The starting design is a helical minibinder of 75 residues, and its target is the bacterial large ribosomal subunit protein bL9. The prediction cannot settle on where this binder sits, so none of its side chains begins with a dependable partner on the target. Every structure and binding outcome here is computed rather than measured.

The target sequence is: MKVILKQDVEKLGRRGDVVNVAPGFGRNYLIPRKMALAVTATNMKTIEIERQAQKKKLEAERKTFQTLVEKLNEVSLTFTRRAGEKDVIFGSVSSGDIREALAGLGHDIDKKKILLDEPIKRLGNFTVPVKISMDDRAEVKVVVAREETAGETAGAAGGPAEDPATGKD

The starting binder sequence is: SDEPIRAIFREFLREARAVVASDDVEPLFPRLMDTFSNALLAELKRQDGGRYDARSDRRFDRWFARAQRAFAALQ

The predicted pose of the binder on its target:
């Protein structure tokens, strides 16, 4: 029998899908549990209205995701860290730090959606992909800048091959 | 004959025990019932030369109810 799913059912389909199932499975399990509705000639009009509404909802979600991608592509996050030789920082900038900074700007992004293979351990400008949907990702700019301490970095850069204690200031 | 259907039911029971042991019953039970239902439907059709009538529906319903009771007993 043909049924329209009212919810996602693993391996069977997603909400709104029209699928063929064993008649007894539909009759004894899916329909009584309100997991699906029978597709009949009588209800085809209602089903098509619901599919069009779902299509409109999906299109609106897509537009919302694209708008978020555009906003995030304009975001630049700045982190200050103490740094040593060759612009290596003490500590790192993690996906957790990026999530927290984005939340401060009003963007609640799951840490797993921030596609950072390893924490950032150097000064510089970085581009971090953020997965918004299966088909959409944003590129968030991350700037890791040297934390200024009283007189230390303002005194001048040390020789790149020397240790931090050279007094290069 | 019921022997091919009993084989399908034994496979259902094997999978049902694994589902109960996994503690992940809620998302896996619909899949388990769908898999059993498709196998049962195909066998009932095979036994009746590809036909599926009201007698086939009654046999389906009896075996389906047996599967549901057996799953409940495993929990």
């Amino acid at each position: 029998m043909k049924v329209i799913l009212k919810q996602d059912v693993e391996k069977l389909g997603r909400r709104g899908d029209v699928v063929n199932v064993a008649p007894g499975f539909g009759r004894n399990y899916l329909i009584p549990r309100k997991m699906a509705l029978a597709v009949t000639a009588t209800n085809m009009k209602t089903i098509e209205i619901e599919r069009q509404a779902q299509k409109k909802k999906l299109e609106a979600e897509r537009k919302t995701f694209q708008t978020l991608v555009e906003k995030l592509n304009e975001v630049s996050l700045t982190f200050t860290r103490r740094a040593g030789e060759k612009d290596v920082i003490f500590g790192s900038v993690s996906s957790g730090d990026i999530r927290e900074a984005l939340a401060g700007l009003g963007h609640d992004i799951d840490k797993k959606k921030i596609l950072l293979d390893e924490p950032i351990k150097r000064l510089g400008n970085f581009t971090v992909p953020v997965k918004i949907s299966m088909d959409d990702r944003a590129e968030v700019k991350v700037v890791v800048a040297r934390e200024e301490t009283a007189g230390e970095t303002a005194g001048a850069a040390g020789g790149p091959a020397e240790d931090p204690a050279t007094g290069k200031d | 004959s019921d022997e091919p259907i009993r084989a399908i039911f034994r496979e259902f029971l094997r999978e049902a025990r694994a589902v109960v042991a996994s503690d992940d019953v809620e998302p896996l039970f619909p899949r388990l019932m769908d898999t059993f239902s498709n196998a049962l439907l195909a066998e009932l059709k095979r036994q009746d030369g590809g036909r599926y009538d009201a007698r086939s529906d009654r046999r389906f319903d009896r075996w389906f109810a047996r599967a549901q009771r057996a799953f409940a007993a495993l929990q």

Each trial edits the working design, meaning the best binder so far, and is judged against it.

We begin with D57L, which replaces an aspartate on the binder's third helix with leucine. Is this version a better binder than the working design? No, they are predicted to be on par. Leu57 rests against target Gln52, but that contact brings no evident advantage, and Asp57 stays.

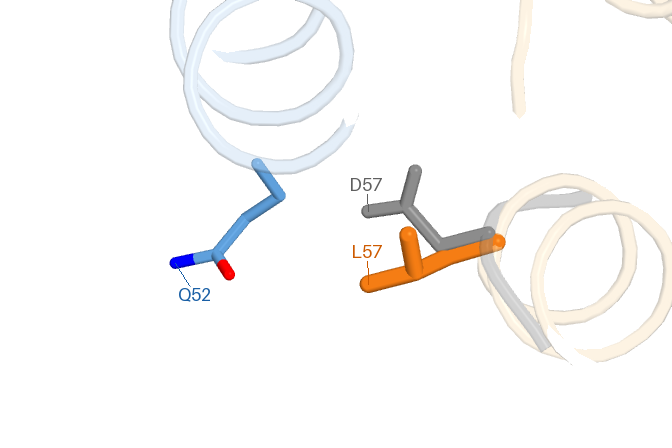
D57L is shown beside target Gln52, with the old side chain gray, the new one orange and target residues blue. Only one of the repeated predictions is pictured each time, with dashes for its possible hydrogen bonds; only those that persist from model to model count as bonds in the text.

Is the binder improved by D57K, which reverses the charge of the same aspartate? It appears not; predicted binding worsens. The variant has no reliable placement either, so no contact explains the decline.

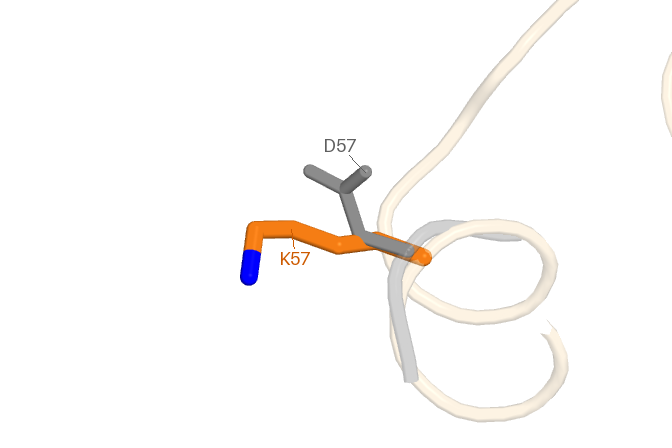
D57K is shown with no target residue near enough to draw.

A turn further along the third helix is Asp61, also without a known partner. Does D61H strengthen, weaken or preserve binding? It weakens it, by this prediction. Losing the negative charge may matter, but with the binder's position unresolved, that is only a guess.

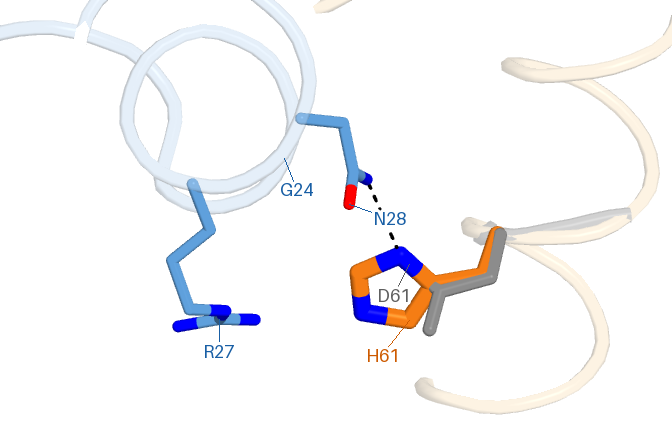
D61H is shown with target Gly24, Arg27 and Asn28.

Would S37Y, which exchanges a small serine on the binder's second helix for a bulky tyrosine, be a gain or a loss? A predicted loss. Neither version docks convincingly, so we cannot say what the ring meets.

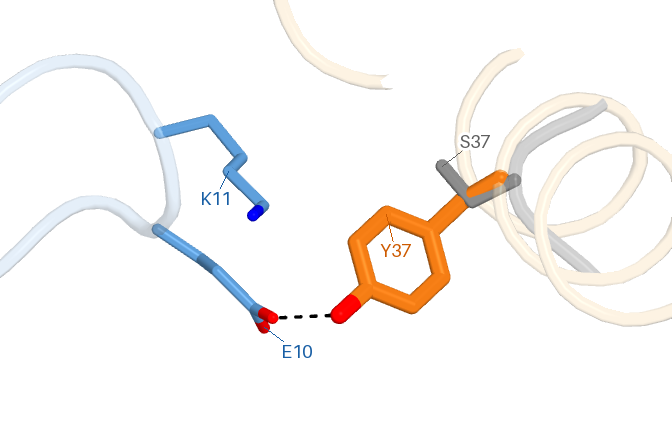
S37Y appears alongside target Glu10 and Lys11.

F60N trades an aromatic ring on the third helix for a short, polar amide. Does that make a better binder? No, it is predicted to make a poorer one. Giving up hydrophobic surface is a possible cause, though there is no trustworthy interface in which to check.

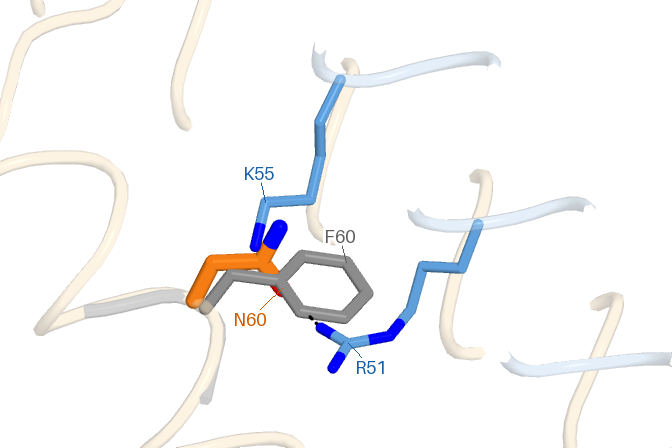
F60N is shown with target Arg51 and Lys55.

Is the design improved by R31D, which turns a positive side chain on the second helix into a shorter, negative one? Apparently not; computed binding falls. The complex remains uncertain, as does the reason, and Arg31 is kept.

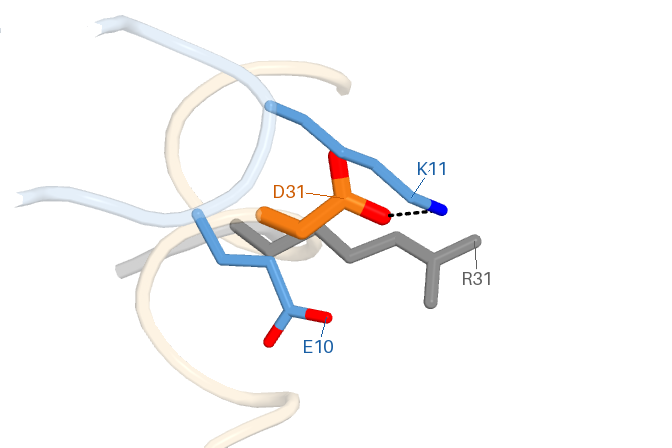
R31D is drawn beside target Glu10 and Lys11.

F64Y adds only a hydroxyl to a ring on the third helix. What is your estimate: stronger, weaker or unchanged? Weaker, according to the prediction. A hydroxyl is costly to bury without a hydrogen-bond partner, but the structure is too uncertain to show whether that happens here.

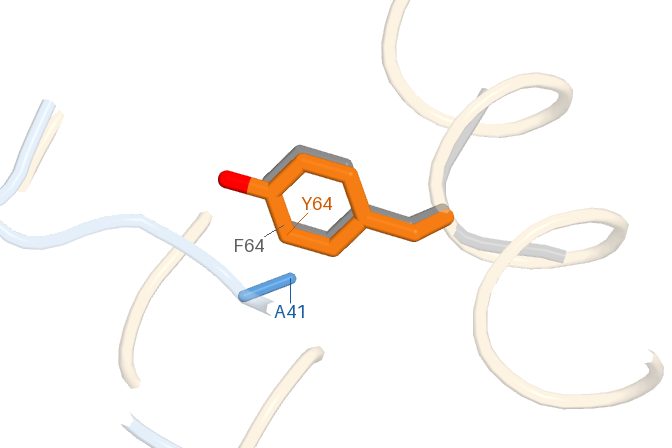
F64Y is shown with target Ala41.

Would binding gain or lose from N38M, which puts a flexible, nonpolar methionine in place of an asparagine on the second helix? It is expected to lose. The binder still finds no definite site, leaving the result unexplained.

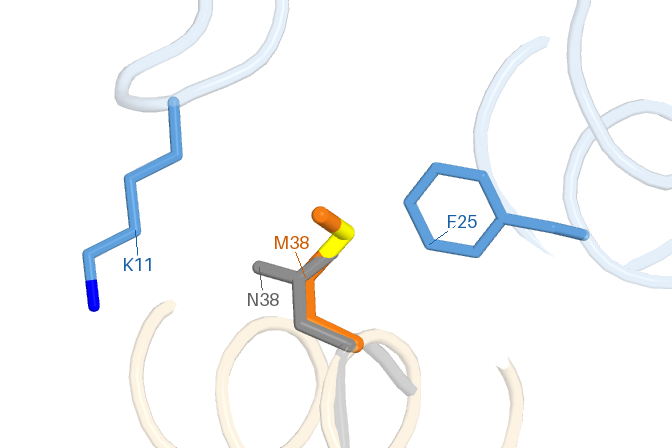
N38M appears with target Lys11 and Phe25.

F60W keeps binder position 60 aromatic and enlarges the ring system. Is this version better than the working design? No, it is modelled as the poorer binder, again without a dependable placement. Aromatic character alone does not seem sufficient here, and the working design is still the starting sequence.

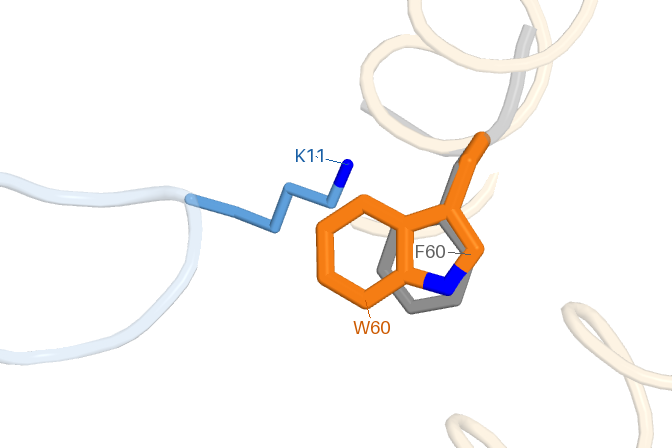
F60W is shown beside target Lys11.

Phe29, on the binder's second helix, has no established contact. Is the binder improved by F29E, which replaces its ring with a carboxylate? It appears so, and by a large predicted margin. The binder now takes up a defined position, with Glu29 forming a salt bridge to target Arg33 while packing against and hydrogen bonding to target Tyr29.

Phenylalanine can make neither of those polar bonds. Because they demand particular partners and geometry, they plausibly help single out one way of docking. F29E enters the working design.

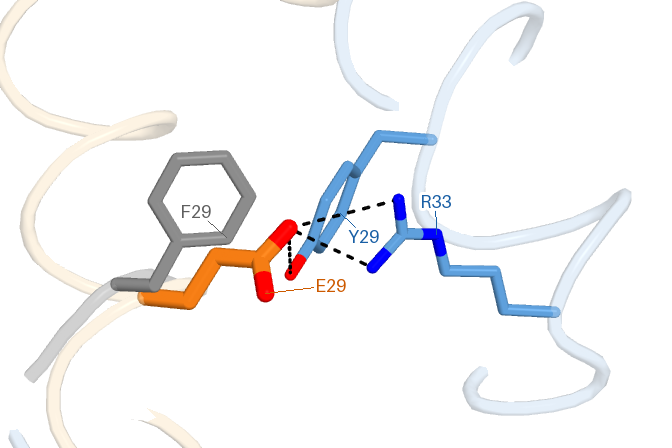
F29E is shown with target Tyr29 and Arg33.

In this arrangement, binder Asp61 makes a salt bridge with target Arg27 and a hydrogen bond with target Asn28. Does D61Q strengthen, weaken or preserve binding? It weakens it greatly, by this prediction, and the binder's placement becomes uncertain again. Glutamine can hydrogen bond, but it is longer and has no charge to offer the arginine. Together with the earlier histidine result, this suggests that the position needs its carboxylate. Asp61 stays.

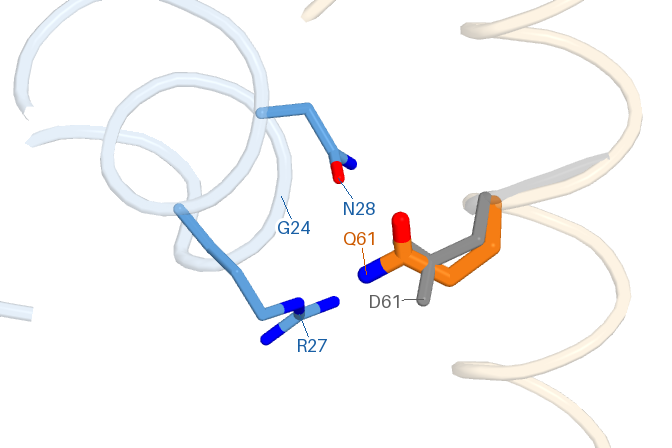
D61Q is drawn with target Gly24, Arg27 and Asn28.

Binder Pro27, on the second helix, only grazes target Glu10. Would P27R be a gain or a loss? A predicted gain. The binder's new Arg27 lies against Glu10 and forms a salt bridge with it. The likely benefit is that a long, positive side chain can pair with an acid that proline hardly reaches. P27R is carried forward alongside F29E.

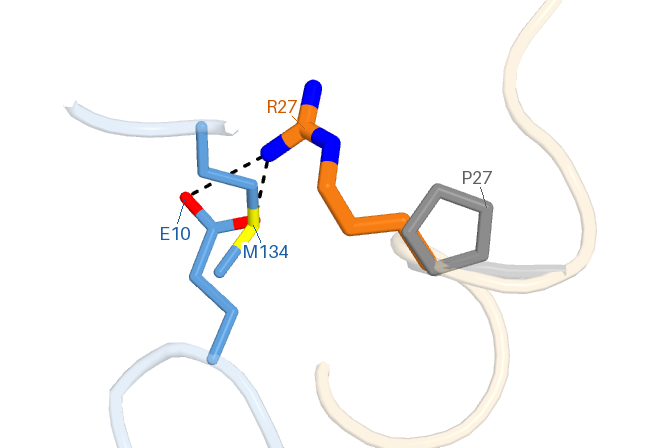
P27R is shown with target Glu10 and Met134.

Further along that helix, binder Asp34 sits against target Phe25. Is the D34Y version a better binder than the working design? Yes, it is predicted to be. Tyr34 keeps the contact with Phe25 and also reaches target Lys11 and Leu12. An aromatic ring probably suits the phenylalanine, the leucine and the lysine's hydrocarbon stem better than a small acid does.

The surroundings shift too, and may contribute. Binder Arg31 now packs against target Glu10 and loses a close approach to the like-charged Lys11, while binder Tyr52 and Phe60 pick up target Pro23 and Phe25, respectively. In exchange, binder Pro30 lets go of target Tyr29, and binder Met33 of target Phe25. D34Y joins the working design.

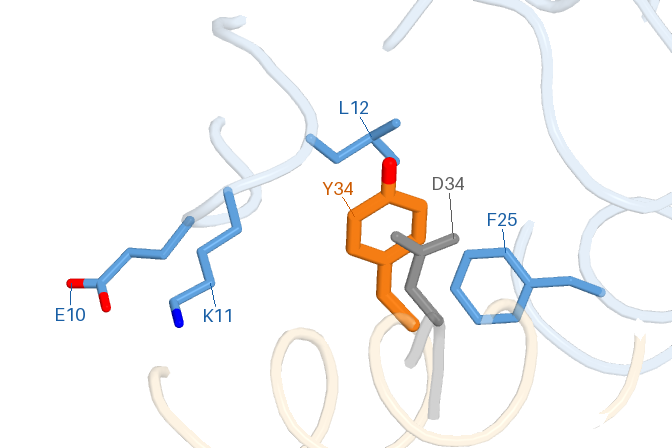
D34Y appears with target Glu10, Lys11, Leu12 and Phe25.

Binder Phe60 now lies across target Ala22, Gly24 and Phe25. Is the design improved by F60M? It appears not; predicted binding worsens. Met60 touches only Gly24. Elsewhere, binder Pro30 regains target Tyr29 but loses Val9, and binder Met33 returns to target Phe25.

A flat phenyl ring seems to cover this patch better than a flexible chain. Since asparagine and tryptophan also fare worse in the starting design, the preference is probably for phenylalanine's particular size and shape. Phe60 is retained.

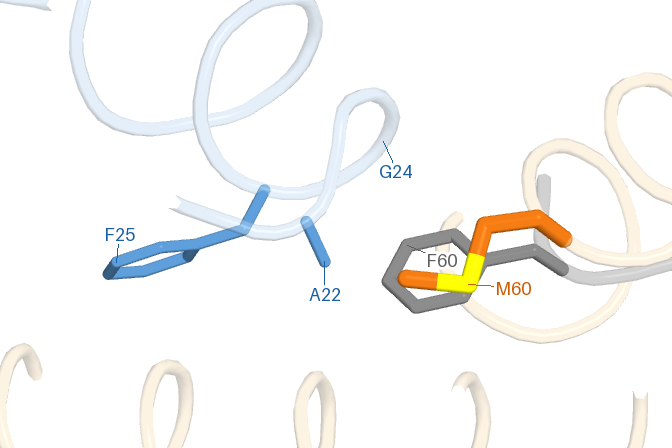
F60M is shown with target Ala22, Gly24 and Phe25.

Binder Thr35 just brushes target Lys11. Does the much larger side chain of T35W strengthen, weaken or preserve binding? It roughly preserves it, by this prediction. Trp35 finds no lasting contact with the target, and binder Pro30 slips away from target Val9. Position 35 probably lies at the rim of the interface, where extra bulk has little to meet. The edit is not kept.

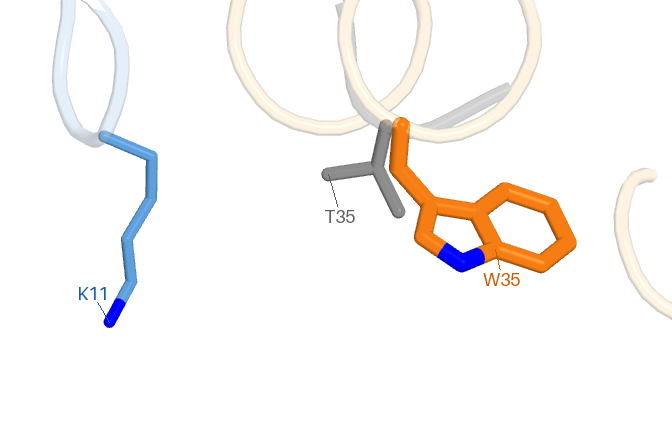
T35W is drawn beside target Lys11.

Binder Asp57 forms a salt bridge with target Arg27. Would D57N, which keeps the shape and removes the charge, be a gain or a loss? Neither one, as computed. Asn57 makes only glancing contact with target Pro23 and Arg27, so the salt bridge seems dispensable, perhaps because binder Asp61 pairs with the same arginine. That fits the starting design's tolerance of leucine, while lysine may suffer from bringing the opposite charge. The working design is unchanged.

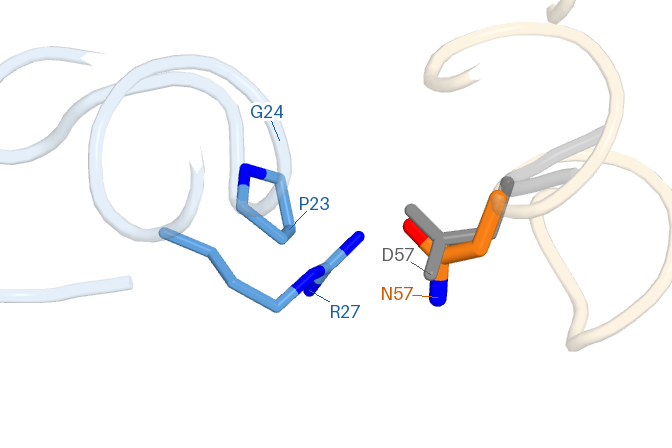
D57N is shown with target Pro23, Gly24 and Arg27.

The best design overall is therefore P27R+F29E+D34Y. It is predicted to bind far better than the start, with a confidently modelled interface formed mainly by its second and third helices.

Its sequence is: SDEPIRAIFREFLREARAVVASDDVERLEPRLMYTFSNALLAELKRQDGGRYDARSDRRFDRWFARAQRAFAALQ

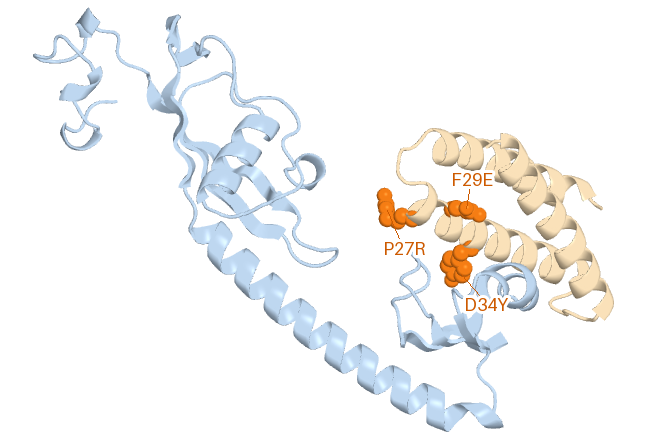
The whole final complex shows the target in pale blue and the binder in pale orange, with side chains that differ from the start as orange spheres.

What, then, does this target want from a binder? The predictions favor complementary charges around an aromatic center. The strongest evidence is for two binder acids: Glu29, which meets target Tyr29 and Arg33, and Asp61, which meets target Arg27 and Asn28. They also favor a long, positive side chain at binder position 27, which joins binder Arg31 in pairing with target Glu10.

At the center is target Phe25, where the predictions favor tyrosine at binder position 34 and phenylalanine at 60. Binder Ser37 and Phe64 also touch this ring in the final complex. Both look worth keeping, although tyrosine is tried at each only before the binder has a defined position.

The changes to avoid, on these predictions, are removing the acid at binder position 29 or 61, putting an acid at 31 or 34, replacing Phe60, and introducing lysine at 57 or methionine at 38. Neutralizing position 57 or enlarging 35 makes little computed difference. Even two acids that meet the same target arginine, as binder Asp57 and Asp61 do, can differ greatly in their predicted worth.